Designing a nanobody against the copper chaperone PCu(A)C

An arginine stands out from a strand of Campylobacter PCu(A)C, the target here, sharing its face with methionines, histidines and a rim of lysines. The binder is a 113-residue nanobody. All structures and binding effects are computed predictions, not measurements.

Target sequence: MKKILSLCVLSSFILANEITINDPYVRQTPPNSKTTAFFMEIKNNSDKDVKLIKAQSSLSDTTEIHDHIMENGKKMMVQIPQITIKAHSSAILQPGGMHIMVLNLNQNITQDTKANLTLYFDDNSTIKLENINSKSIKK

Starting nanobody: EVQLVESGGGVVQPGGSLRLSCVASRITVSTSDMAWYRQTPGNQRDWLATIDFRGIITYADSVKGRFTVSRDNAKNTVYLQMNSLRPEDTALYYCRDLWTDYWGQGTLVTVSS

Residues are numbered sequentially along each chain, not by an antibody scheme. Mutations are always in the binder, and each round is compared with the parent, the best design so far.

1. Q: Is it correct to say that I27T, in CDR1, is predicted to outperform the parent? A: No, it is about on par. Binder I27 rests against target K75, whereas the smaller, polar threonine only grazes K74 and K75. Binder T31 also leaves target M76, and binder F53 leaves H66. This packing seems to contribute little, and the parent stays.

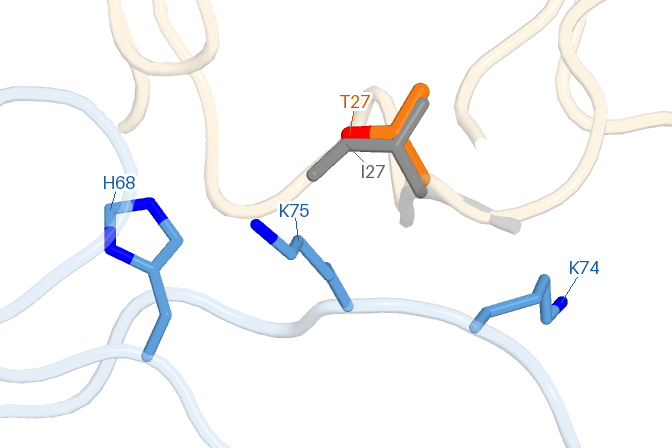
I27T beside target H68, K74 and K75, with the old side chain gray, the new one orange and target residues blue. Only one of the repeated predictions is pictured each time, with dashes for its possible hydrogen bonds; the text counts only contacts that most of the models share.

2. Q: Is I56Y, in CDR2, predicted to retain less affinity than the parent? A: No, it holds more. Isoleucine hardly reaches target K34, while tyrosine lies against it, plausibly because a broad ring suits lysine's long hydrocarbon stem. Elsewhere, target R27 parts from both the like-charged binder R96 and its salt-bridge partner, binder D101, and binder F53 loses target H66. I56Y is carried forward.

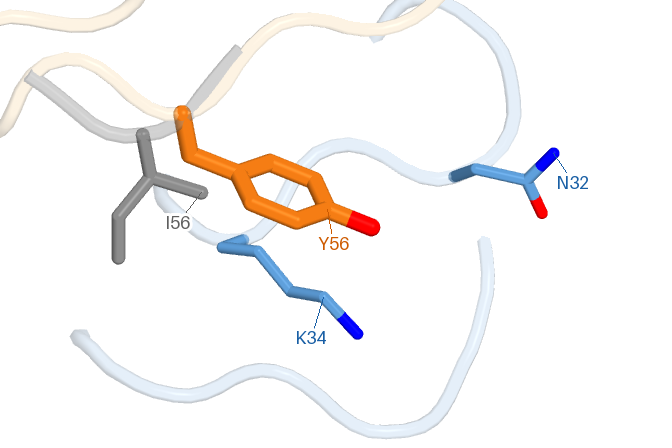
I56Y beside target N32 and K34.

3. Q: Quick sanity check on F53W, in CDR2: gain, loss or wash? A: A predicted loss. Both rings pack against the hydrophobic target patch of M77, M101 and L103, so the contacts do not explain the drop. The bulkier indole may simply fit less comfortably. F53 stays.

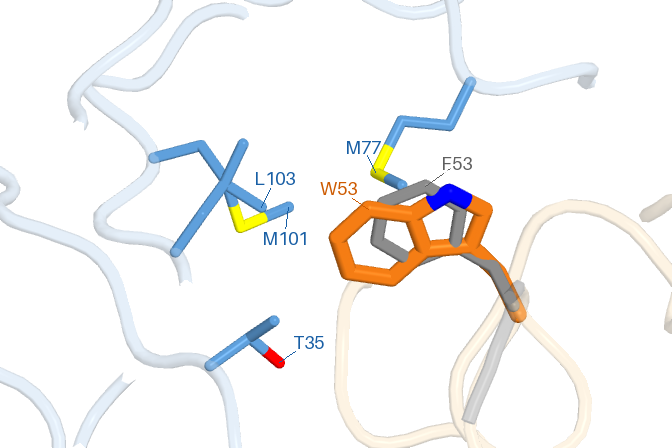
F53W beside target T35, M77, M101 and L103.

4. Q: Does T31S, in CDR1, outperform the parent in predicted binding? A: No, the two are comparable. Serine keeps the hydroxyl, the hydrogen bond to the backbone of target M77 and the packing on that residue. Contact with target M76 disappears, but threonine's methyl group appears dispensable. The parent is unchanged.

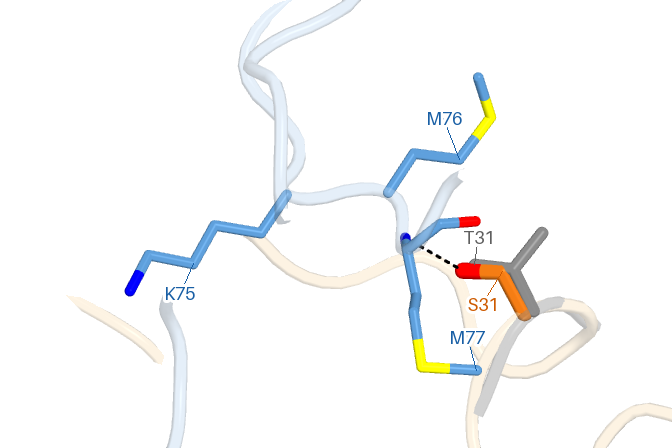
T31S beside target K75, M76 and M77.

5. Q: Does R54G/L98Y, spanning CDR2 and CDR3, retain less predicted affinity? A: Yes, far less. In the parent, binder R54 lies on target L103 and hydrogen-bonds to N104, while binder L98 touches target P30 and makes a backbone hydrogen bond with R27. The variant cannot be placed reliably on the target, so its contacts are unknown and neither mutation can be singled out. Both are dropped.

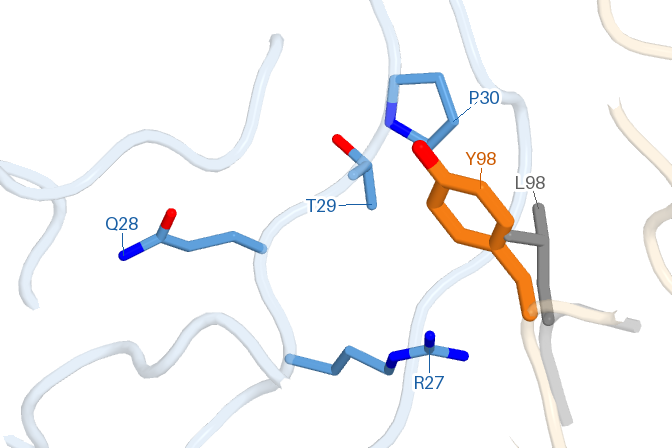
L98Y beside target R27, Q28, T29 and P30.

6. Q: R54Y on its own: gain, loss or wash? A: A large predicted loss. Tyrosine still packs on target L103 but forfeits the hydrogen bond to N104, and binder T31 stops packing on target M77. Arginine's long, flexible arm with a polar tip probably serves both L103 and N104 in a way a rigid ring cannot. Its removal may also have hurt in round 5. R54 stays.

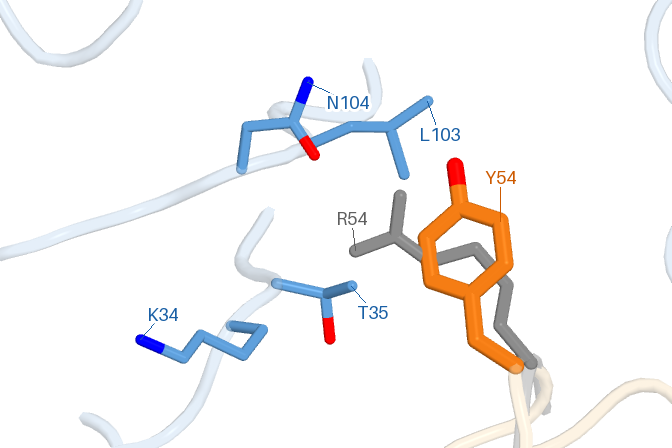
R54Y beside target K34, T35, L103 and N104.

7. Q: Is T28I/T31S, both in CDR1, expected to outperform the parent? A: No, it comes out level. Binder I28 gives up threonine's side-chain hydrogen bond to the backbone of target K75, keeps the backbone-to-backbone bond, and packs on K74 and M76. Binder S31 preserves threonine's contacts with target M76 and M77. New packing may offset the lost bond, or neither may matter much. The parent stays.

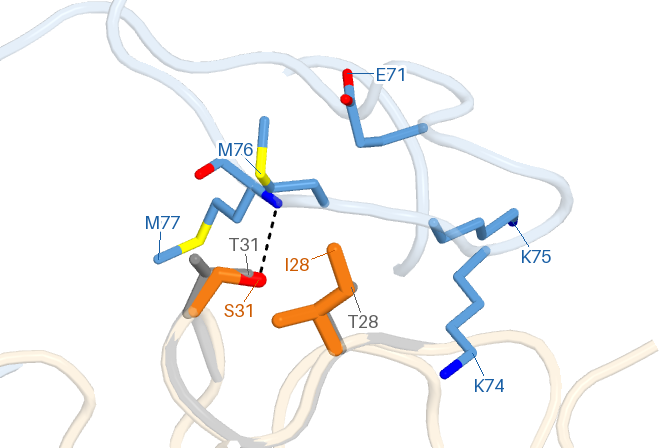
T28I/T31S beside target E71, K74, K75, M76 and M77.

8. Q: Is W99D, in CDR3, modelled to retain less affinity? A: No, about the same. Binder W99 packs on target R27, T36, A37, M77, H99 and M101 and pairs backbones with G96. Aspartate trades all this for a salt bridge to R27, and binder D33 forms another. Binder F53 regains target H66, while binder R96 loses its hydrogen bond to target I137 and binder T100 leaves target G96. Charge pairing plausibly compensates for the lost packing. W99 is kept.

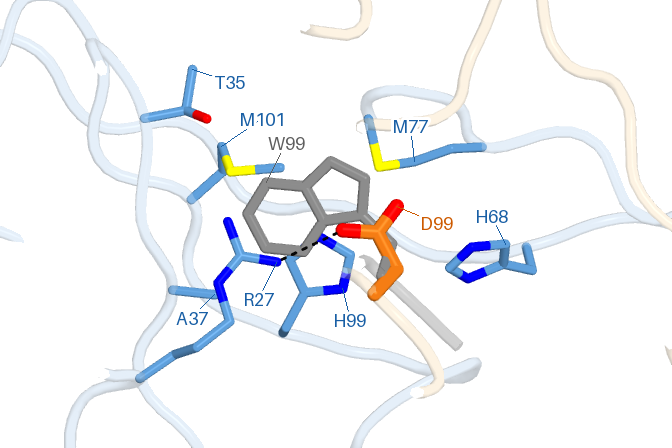
W99D beside target R27, A37, M77, H99 and M101.

9. Q: Quick check on R26E/W99F, in CDR1 and CDR3: gain, loss or wash? A: A predicted wash. Binder position 26 bonds to target K75 backbone to backbone, which survives the charge reversal. Binder F99 loses target R27 and H99 but keeps T36, A37, M77, M101 and the G96 bond, so a smaller ring seems sufficient. Framework N76 of the binder also meets target K74. Neither mutation is adopted.

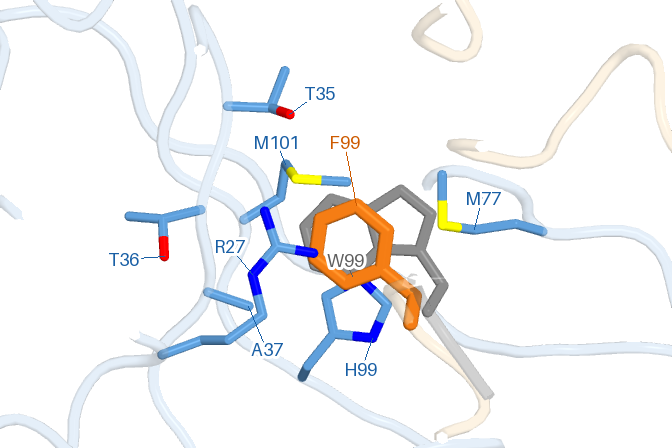
W99F beside target R27, T36, A37, M77 and M101.

10. Q: Is it correct that T28F, in CDR1, beats the parent in predicted binding? A: No, performance is similar. The ring spreads over target E71, K74 and M76, sacrificing the side-chain hydrogen bond to K75 while the backbone pairing holds. As with isoleucine, extra hydrophobic contact here brings no evident benefit. T28 stays.

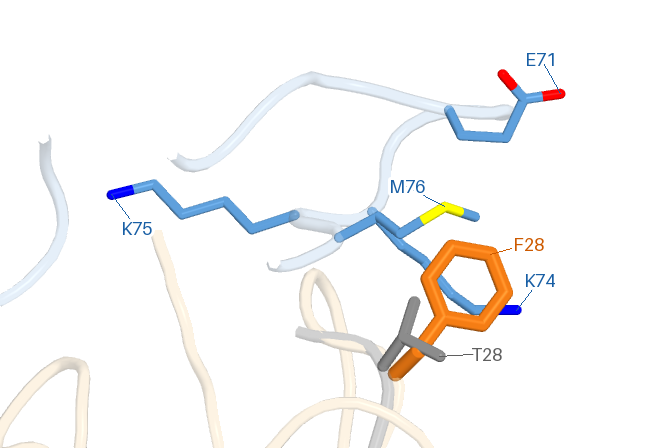
T28F beside target E71, K74, K75 and M76.

11. Q: Is R26I, in CDR1, expected to retain less affinity? A: No, roughly as much. Isoleucine keeps the backbone bond to target K75 and adds packing on M70, while binder T31 loses target M76. With basic, acidic and hydrophobic residues all tolerated, this position seems to work through its main chain. The parent stands.

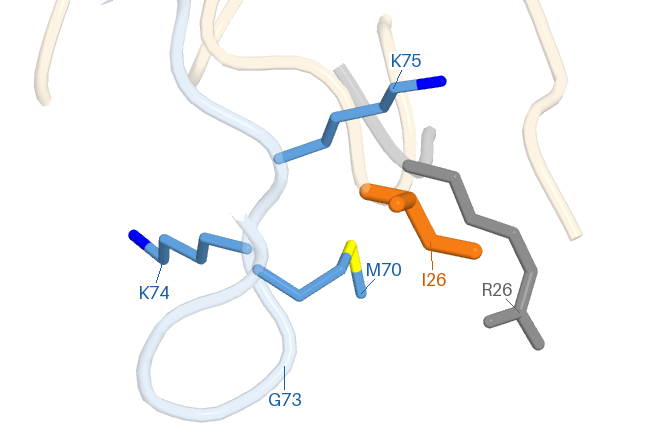
R26I beside target M70, G73, K74 and K75.

12. Q: F53W/Y56S, both in CDR2: gain, loss or wash? A: A large predicted loss. Binder W53 adds target T35 and H66 to the hydrophobic patch, but binder S56 scarcely reaches target K34. Binder R54 slips off target L103. Target R27 loses binder W99 and again sits near binder R96 and D101. F53W alone costs less, suggesting that removing the tyrosine adds to the damage. Both are discarded.

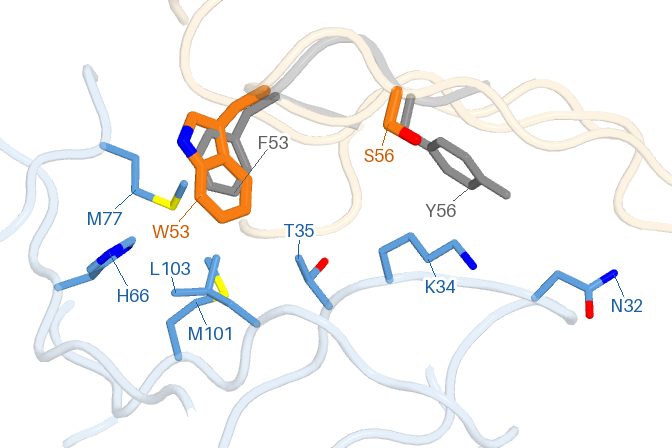
F53W/Y56S beside target K34, T35, H66, M77, M101 and L103.

13. Q: Is T31S/L98F, in CDR1 and CDR3, predicted to outperform the parent? A: Yes, it does. Binder F98 keeps leucine's backbone bond to target R27 and extends its packing from P30 to R27 and I137. Binder S31 holds target M77 but loses M76. Binder F53, W99 and T100 gain target H66, F39 and H68, respectively. Since T31S alone is neutral on the same parent, the larger ring probably supplies the gain. Both are carried forward.

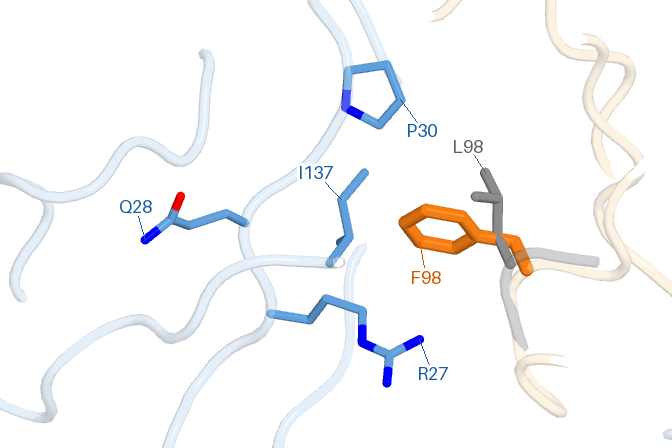
L98F beside target R27, Q28, P30 and I137.

14. Q: Does D33A/Y56T, in CDR1 and CDR2, retain less predicted affinity? A: Yes, much less. Alanine cannot make binder D33's hydrogen bond to target T35, and binder T56 only brushes target K34. Binder R54 and W99 also lose target L103 and F39, respectively. The result echoes the shortening of Y56 in round 12, though this pair alone cannot apportion the cost. The parent stays.

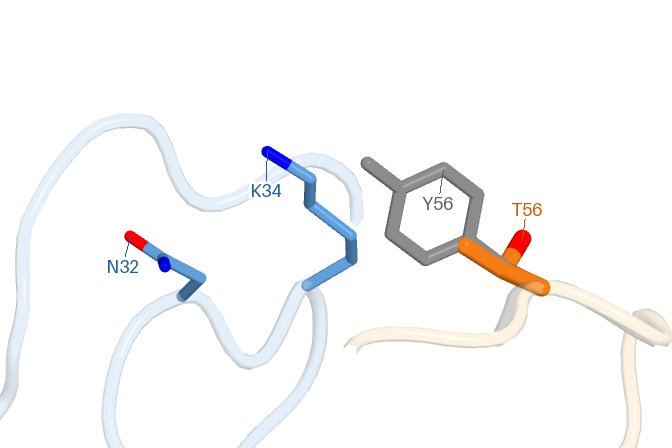
Y56T beside target N32 and K34.

15. Q: Quick check on R96Y, in CDR3: gain, loss or wash? A: A predicted gain. Binder R96 packs on target I137 but puts a positive charge near target R27. Tyrosine keeps the packing without the charge, which likely relieves repulsion. The binder's framework also engages, with Y37 on target I137 and R45 on K139, and binder S31 regains target M76. R96Y joins the parent.

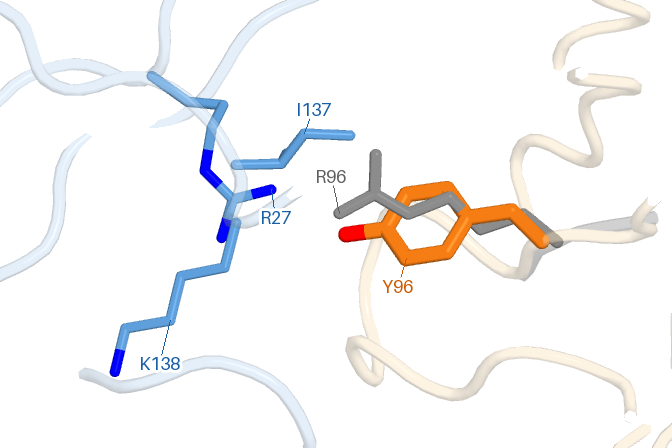
R96Y beside target R27, I137 and K138.

16. Q: Does S31T/D33T, both in CDR1, outperform the parent in modelled binding? A: No, it is on par. Binder T31 makes the same contacts as serine, while binder T33 loses the bond to target T35 and finds no lasting partner. Binder T28 gains a hydrogen bond to the target K75 backbone, and binder Q44 meets target K139. The T35 bond looks expendable, which points toward Y56T as the likelier cause in round 14. Neither mutation is kept.

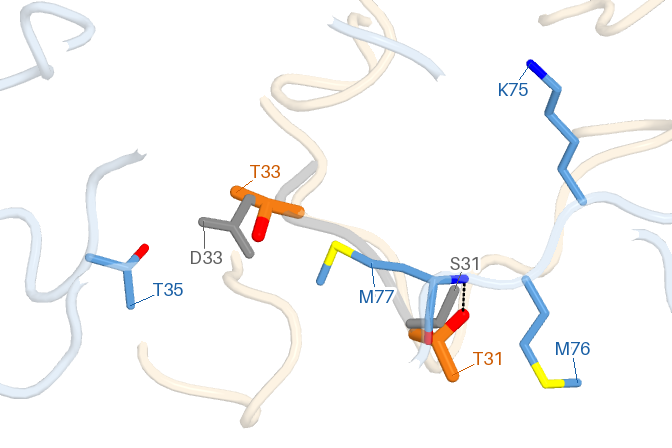
S31T/D33T beside target T35, K75, M76 and M77.

The best design comes from round 15 and carries T31S/I56Y/R96Y/L98F. It is predicted to bind far better than the starting nanobody, with a confidently modelled interface.

Final nanobody: EVQLVESGGGVVQPGGSLRLSCVASRITVSSSDMAWYRQTPGNQRDWLATIDFRGYITYADSVKGRFTVSRDNAKNTVYLQMNSLRPEDTALYYCYDFWTDYWGQGTLVTVSS

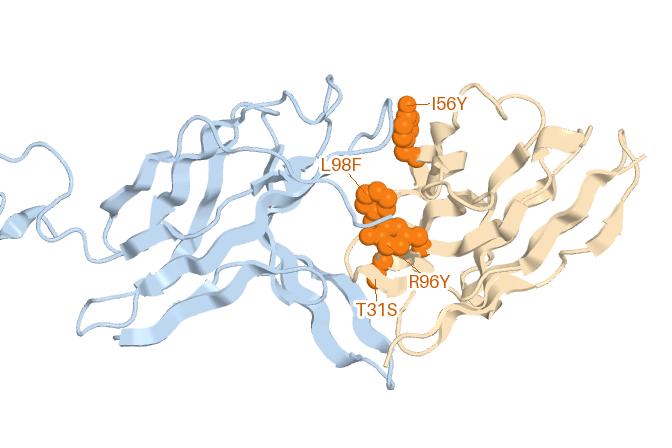
The final complex, with the target pale blue, the binder pale orange and side chains that differ from the start shown as orange spheres.

For this target, the predictions favor aromatic rings at three binder positions: tyrosine at 56 against target K34, phenylalanine at 98 against target P30 and I137, and tyrosine at 96, covering I137 without a positive charge beside target R27. They also favor keeping binder F53 on target M77, M101 and L103, and binder R54 reaching target L103 and N104.

Binder positions 26 and 28 pair with target K75 through the backbone and accept varied side chains, while serine or threonine at binder 31 supplies the hydrogen bond to target M77. Binder 99 tolerates either an aromatic ring or an aspartate paired with target R27. The changes to avoid, by these predictions, are tryptophan at binder 53, replacing the arginine at 54 and, most likely, shortening the side chain at 56.